Student: The target is the outer membrane lipoprotein carrier protein LolA from Chryseotalea sanaruensis.

Target sequence: MVPIETLLIEEKSTEIKRRVFSDSLLQLNTNQVEDAFQLENHHFGDFFCDRASFYVIDEPANTFYSKEASSITLFYIDGALRQTKYLLKDDISGDLIRSYGNFKIAGFDDKNKQLIKARSILKKSYHGVIIEPALDNYELRWVFNDREIKYRVKRVGEEVEFKFVERVKNFEKEFSSIEKMCS

Starting binder: SIMKKLLKSQKGFQILDIIGDYPNDPDKAYEEIMKVFPDLTEEEKKEFKKELDEQFEAYKKLQKKSAD

Predicted structure:
Amino acid sequence: MVPIETLLIEEKSTEIKRRVFSDSLLQLNTNQVEDAFQLENHHFGDFFCDRASFYVIDEPANTFYSKEASSITLFYIDGALRQTKYLLKDDISGDLIRSYGNFKIAGFDDKNKQLIKARSILKKSYHGVIIEPALDNYELRWVFNDREIKYRVKRVGEEVEFKFVERVKNFEKEFSSIEKMCS
Amino acid sequence: SIMKKLLKSQKGFQILDIIGDYPNDPDKAYEEIMKVFPDLTEEEKKEFKKELDEQFEAYKKLQKKSAD
């Protein structure tokens, strides 16, 4: 059993602004996403009585916040895109903080000093200063009216994983619904 | 199908999440998924691995055809 060492720390900003999700795939209609990625060629499978479709784009050509991705995954429920995930090749923490402001932060180990240090450095990165490469094992979270964004930086061996996930606000409810129907 | 059963469980979405993290490494995906479901019998693990490998093989064939 993994211990509960995740600590949610809210970082307050006095200049919270609403942001446009200009780089979000969730803002695109189904045809635009299909045209952008040729999804027929990246279909991994249909699940839950064909109510869900899962697509994996390996080594996509497009960038996200000017960083390359090793993969993009797209999860559809009833033909509508409900979650996107980018596995990135480099850190976009600073870009996300500049875009969305306030964040909640959690750690993946019980080194509270490292989490406090990461919080301080990430807050200072608000103006685009490069975050130290040694920062790892944290997750940033933003909750908006219609969506949730999670961004994880986690050490995996000698490399660092940079994972961005964006999902519709009601994702858990929608997913639970198709689970029940296909029981 | 053991794959179908696990996908319907509370932790089922983690299967797809892990697959997306290792789109070219079904053995690594298998290792990580088995950590999520530690109570499977050896028979269930074998059946899951077989289904997972079949899914990855179908996915890889589709990518090859698109490259042609």

Tutor: All structures and binding changes here are computed predictions, not measurements.

Student: Does the L7K/L16I variant enhance binding to the target?

Tutor: No, predicted binding drops sharply. Leu7, in the binder's first helix, rests against target Phe47 and Phe48; lysine keeps only Phe47. In the second helix, Ile16 retains leucine's target partners Phe47, Phe54 and Phe75, but binder Asp17 loses its salt bridge to target Lys163. A charge beside aromatic rings or a branched side chain shifting the helix could be responsible. The starting design remains the parent.

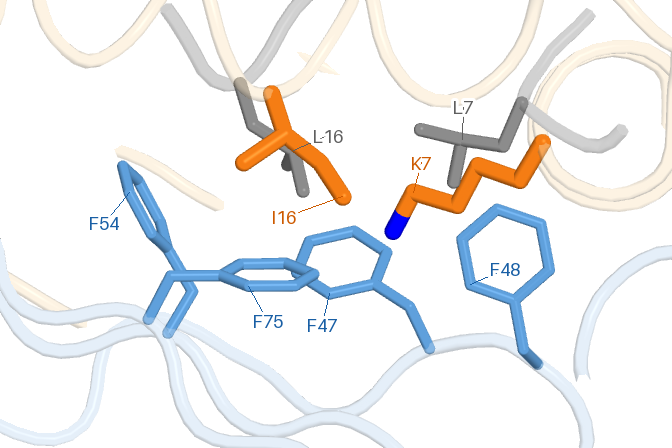
L7K/L16I near target Phe47, Phe48, Phe54 and Phe75, with old side chains gray, new ones orange and target residues blue. Here and below, any dashes link polar atoms that lie close in one sampled model; a bond that most other predictions lack is treated as absent in the text.

Student: Is binding lost with L7A/P23A?

Tutor: Yes, modelled binding declines steeply. Binder Ala7 only grazes target Phe47 and Phe48, and Ala23, in a binder loop, hardly reaches target Val56, where proline sat snugly. Both swaps shed hydrophobic contact, so either could matter.

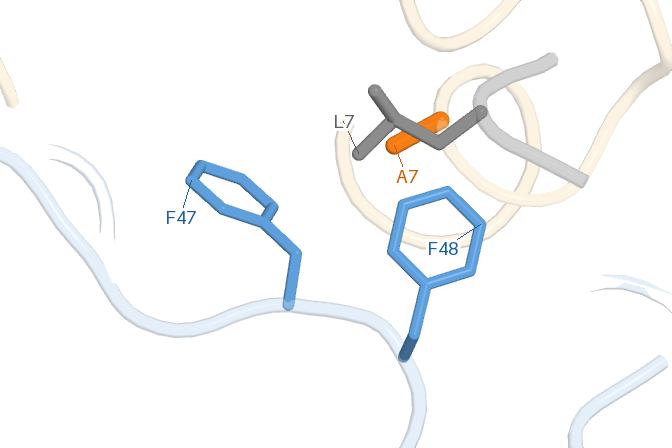
L7A beside target Phe47 and Phe48.

Student: Briefly: F13I/L16M and binding?

Tutor: It impairs predicted binding. Phe13, in the binder's second helix, meets target Phe75, Gln83, Phe171 and Phe175; isoleucine reaches only the last two. Binder Met16 keeps leucine's partners, while the bridge from Asp17 to target Lys163 goes. Shorter reach at 13 may contribute, though the swaps can't be separated.

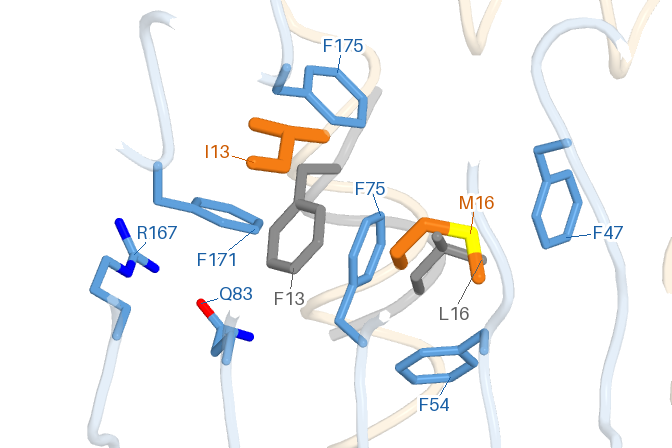
F13I/L16M among target Phe47, Phe54, Phe75, Gln83, Phe171 and Phe175.

Student: Assess whether K8A/F13M damages binding.

Tutor: It doesn't; computed binding improves, making this the new parent. Binder Lys8, in the first helix, hydrogen-bonded to the backbone of target Cys182; alanine instead touches Ser183. Flexible Met13 gives up target Gln83 but keeps Phe75, Phe171 and Phe175, and binder Pro23 gains contact with target Asp58. Neither swap can take the credit alone.

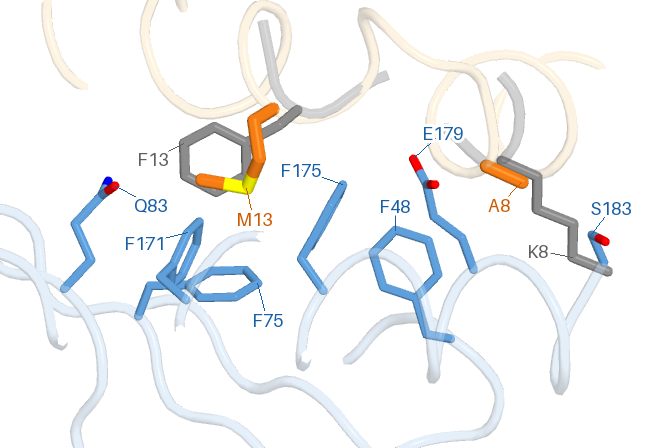
K8A/F13M near target Phe48, Phe75, Phe171, Phe175 and Ser183.

Student: What does L16F do to binding?

Tutor: It strengthens predicted binding and joins the parent. Binder Phe16 keeps target Phe47, Phe54 and Phe75 and adds Phe48 and Phe175, although Ala8 slips from target Ser183. The ring probably fills this aromatic pocket more completely than leucine.

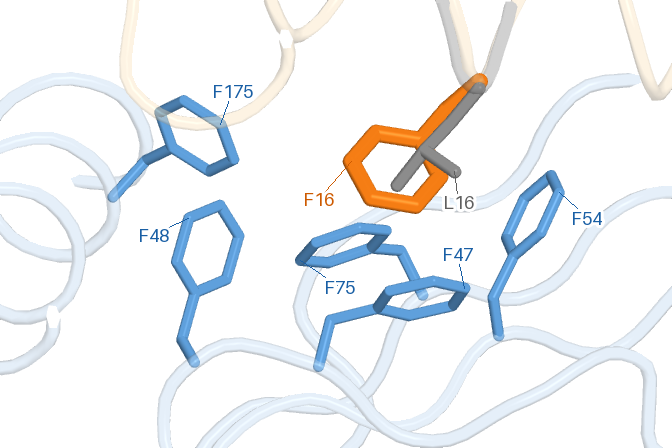
L16F among target Phe47, Phe48, Phe54, Phe75 and Phe175.

Student: Your verdict on F16W: a help, a hindrance, or neither?

Tutor: A major hindrance in the model. Binder Trp16 loses target Phe48 and Phe175, the very partners phenylalanine gained. Its larger ring system presumably can't settle into the same space.

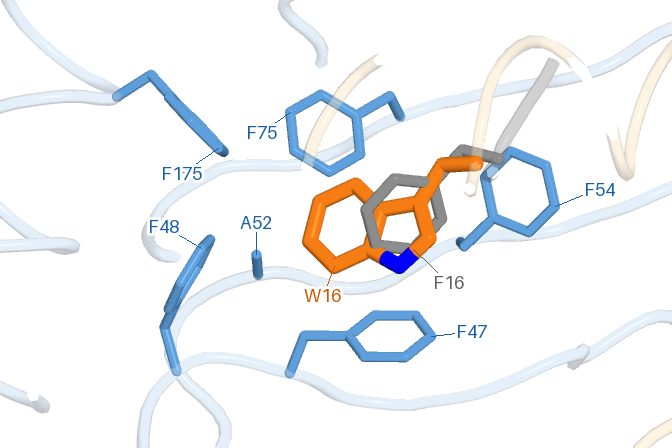
F16W among target Phe47, Phe48, Phe54, Phe75 and Phe175.

Student: Does D21K/F56Y enhance binding?

Tutor: No, predicted binding is essentially unaltered, so the parent stays. Asp21, in the binder's second helix, bridges to target Lys85 and Lys163 but sits near negatively charged Glu161. Lysine instead pairs with Glu161 and touches Leu87. Tyr56, in the binder's fourth helix, keeps phenylalanine's contact with target Phe44. The mixed charges around position 21 may accommodate either sign.

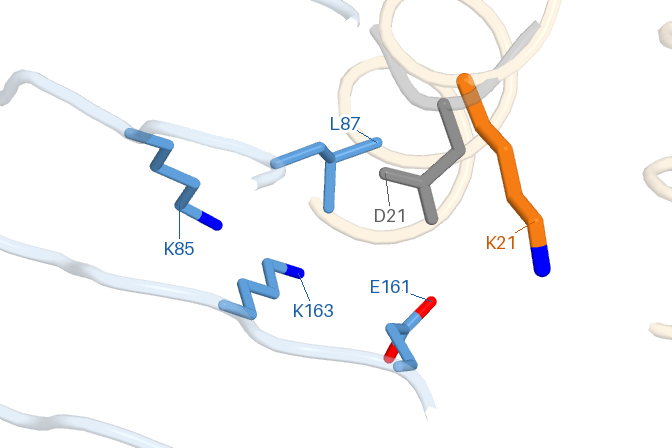
D21K near target Lys85, Leu87, Glu161 and Lys163.

Student: Is binding lost with A8H?

Tutor: No, it's predicted to be preserved, with no gain to carry forward. Binder Ala8 only brushes the target, whereas histidine lies against Phe48, Glu179 and Cys182 and hydrogen-bonds to Glu179's backbone. Binder Leu7 loses target Phe48, however, which may offset the additions.

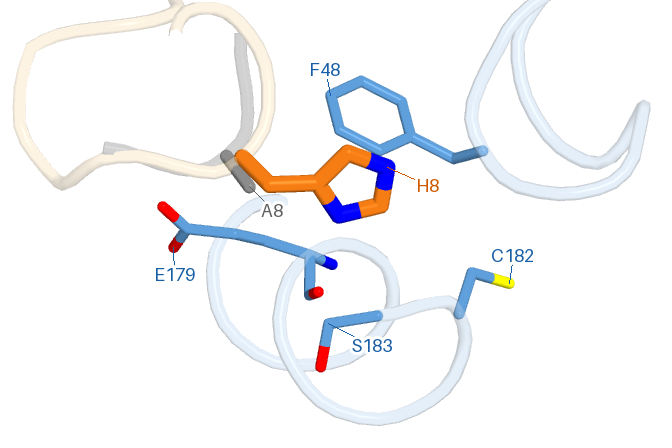
A8H near target Phe48, Glu179, Cys182 and Ser183.

Student: Briefly: M13F and binding?

Tutor: No real predicted effect, and Met13 stays. Phenylalanine regains target Gln83 while keeping the same aromatic partners. Both side chains seem adequate, hinting that round four owed more to K8A, though position 16 has changed since.

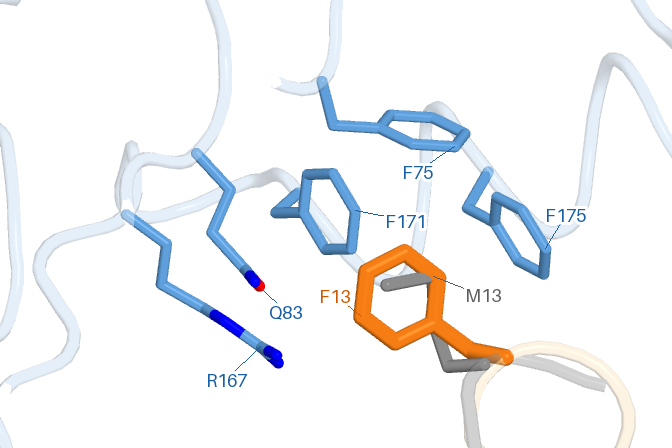
M13F near target Phe75, Gln83, Phe171 and Phe175.

Student: Assess whether L7P/D17P damages binding.

Tutor: It does; modelled binding suffers. Binder Pro7 leaves target Phe47 and Phe48, which binder Met3 now contacts. Pro17 still touches target Lys85 but loses aspartate's backbone hydrogen bond to it and the salt bridges to Lys85 and Lys163. Binder Met13 and Phe16 lose aromatic contacts too, suggesting that the prolines distort their helices.

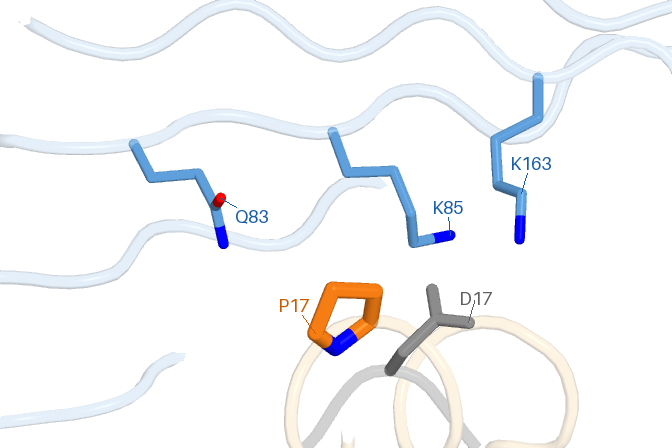
D17P near target Gln83, Lys85 and Lys163.

Student: What does F56W/Y59E do to binding?

Tutor: It greatly weakens predicted binding. Binder Trp56 still meets target Phe44. Tyr59, also in the fourth helix, lay against target His42, Phe44 and Val56 and hydrogen-bonded to Val56's backbone; glutamate keeps only Phe44. Losing the tyrosine is the likelier cause, though tryptophan's bulk could contribute.

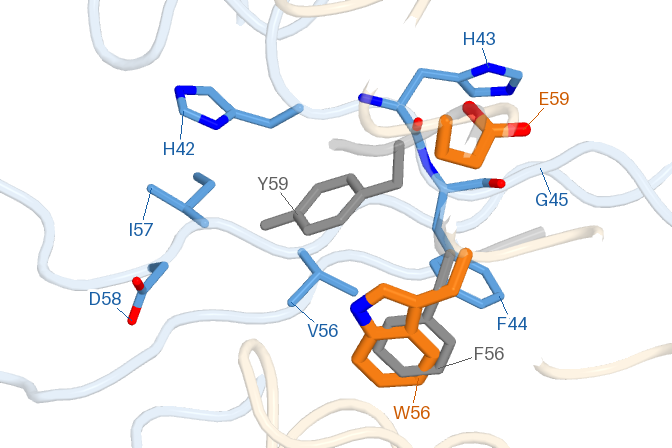
F56W/Y59E near target His42, Phe44 and Val56.

Student: Is L7V/D21E a help, a hindrance, or neither?

Tutor: A predicted hindrance. Binder Val7 still touches target Phe47 and Phe48. Glu21 keeps the bridge to target Lys163 and stays near Glu161, but loses Lys85. Binder Asp17 also loses its Lys163 bridge and its backbone hydrogen bond to Lys85. The longer acid may disturb this network, or valine may fit less closely.

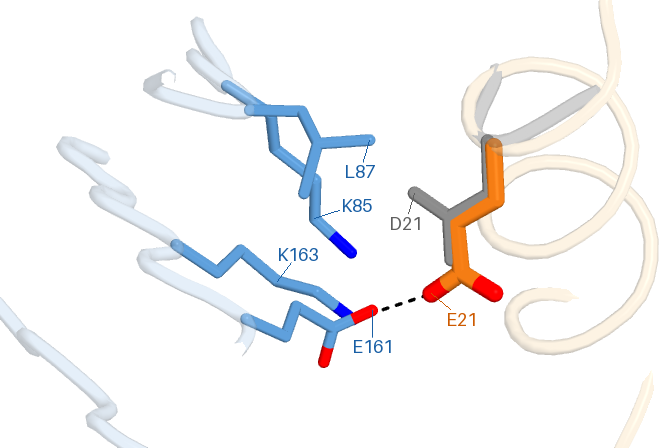
D21E near target Lys85, Glu161 and Lys163.

Student: Does S9G/F16V enhance binding?

Tutor: No, computed binding falls heavily. Ser9, in a binder loop, made a backbone hydrogen bond to target Glu179 that disappears with glycine. Binder Val16 misses target Phe48 and Phe175. An underfilled pocket and a looser loop are both plausible causes.

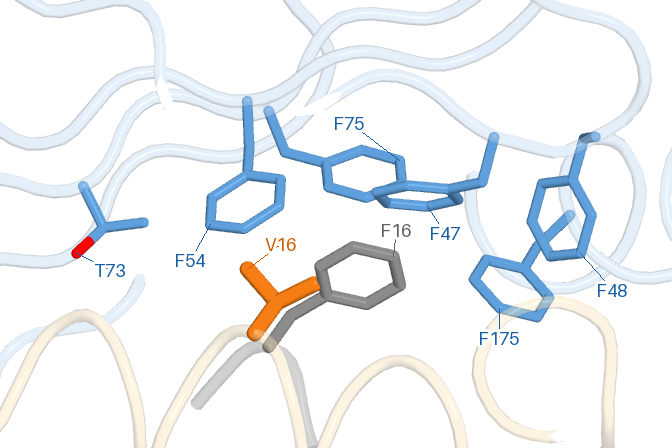
F16V among target Phe47, Phe48, Phe54, Phe75 and Phe175.

Student: Is binding lost with F16E?

Tutor: Yes, predicted binding declines severely. Binder Glu16 hydrogen-bonds to target Gln83 but loses Phe47, Phe48 and Phe175. That bond probably can't repay the cost of placing a charge among hydrophobic rings.

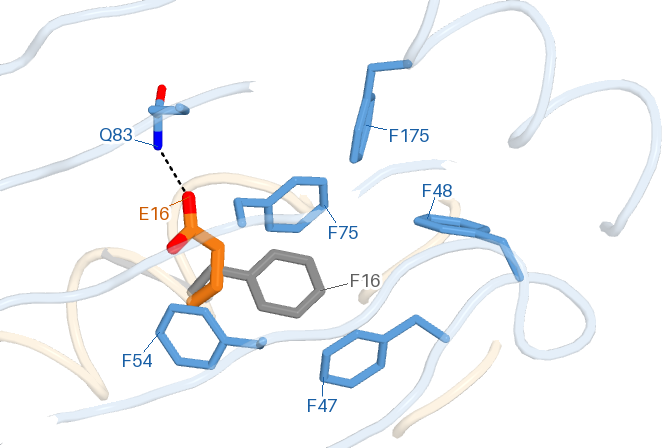
F16E near target Phe47, Phe48, Phe54, Phe75, Gln83 and Phe175.

Student: Briefly: K4P/N24R and binding?

Tutor: No appreciable effect in the model, so neither swap is kept. Position 4, in the binder's first helix, has no lasting target contact either way. In the binder's loop, Arg24 replaces asparagine's hydrogen bond to target Asp58 with a salt bridge, apparently an even trade.

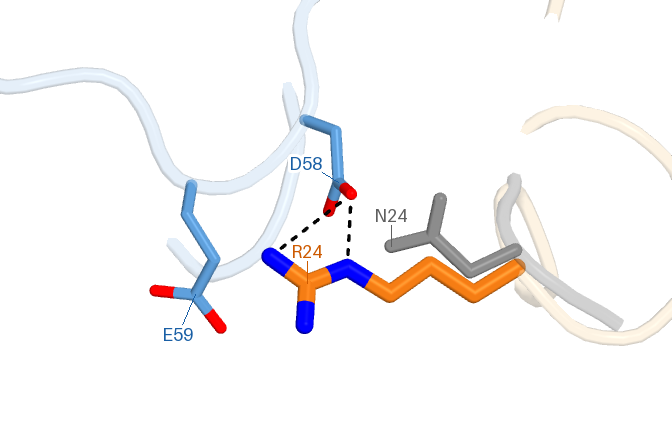
N24R beside target Asp58 and Glu59.

Student: Assess whether A8K/F16L damages binding.

Tutor: It does; predicted binding suffers. Binder Lys8 hydrogen-bonds to target Ser183, while Leu16 gives up target Phe48 and Phe175. This fits round five's preference for phenylalanine, though lysine may share the blame.

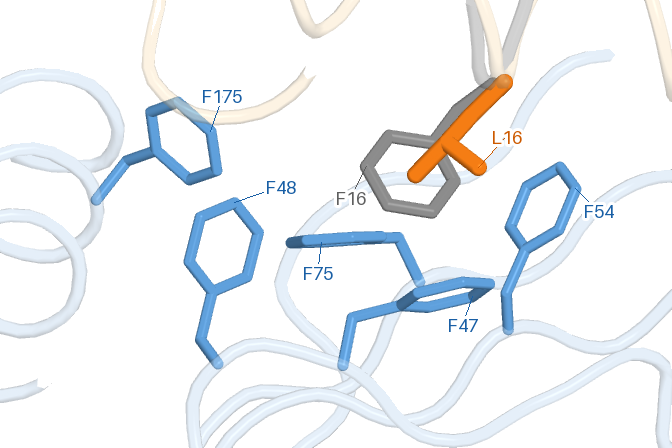
F16L among target Phe47, Phe48, Phe54, Phe75 and Phe175.

Student: What does L7Y/F16W do to binding?

Tutor: It weakens modelled binding drastically. Binder Tyr7 keeps target Phe47 but loses Phe48. Trp16 picks up target Gln83 while losing Phe47, Phe48 and Phe175. F16W alone was already very costly, so tyrosine's share is unclear.

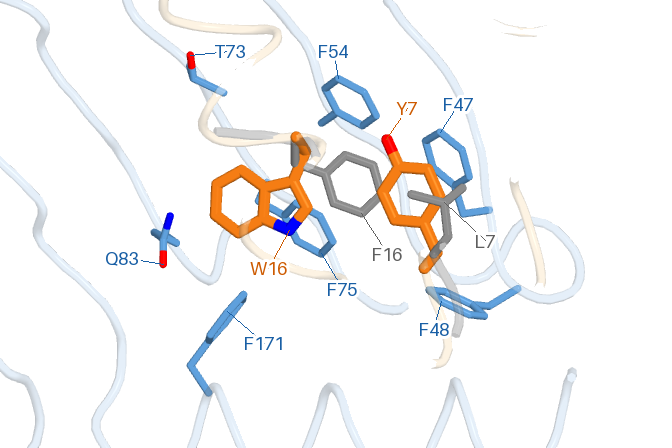
L7Y/F16W near target Phe47, Phe48, Phe54, Phe75 and Gln83.

Student: Which design comes out best?

Tutor: The parent from round five, K8A/F13M/L16F, is predicted to bind better than the start, and its modelled interface is confident.

Final binder: SIMKKLLASQKGMQIFDIIGDYPNDPDKAYEEIMKVFPDLTEEEKKEFKKELDEQFEAYKKLQKKSAD

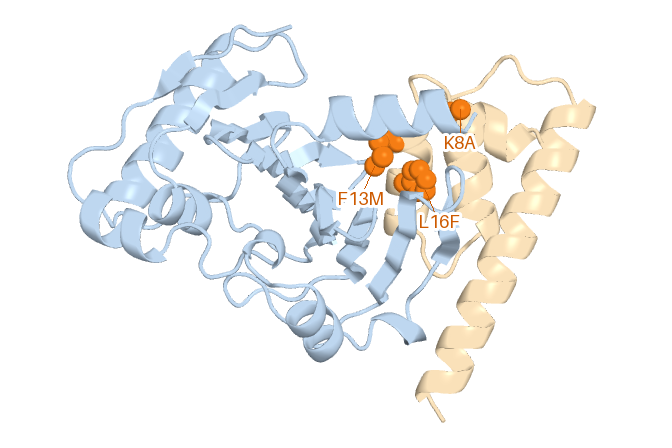
The final complex, with the target pale blue, the binder pale orange and side chains that differ from the start as orange spheres.

Student: So what does this target want from a binder?

Tutor: The predictions favor a close hydrophobic fit to its phenylalanine cluster. The clearest preference is phenylalanine at binder position 16: leucine does less well, and tryptophan and glutamate far worse. Methionine or phenylalanine suits 13, and alanine or histidine suits 8.

They also favor keeping binder Leu7 against target Phe47 and Phe48, Asp17 by target Lys85 and Lys163, Pro23 on target Val56, and Tyr59 across target His42, Phe44 and Val56, though these were changed only in pairs. Lysine at 21, arginine at 24 and tyrosine at 56 appear tolerated. The models argue against charge or excess bulk in the aromatic pocket, shrinking the hydrophobic anchors, and prolines at helical contact positions.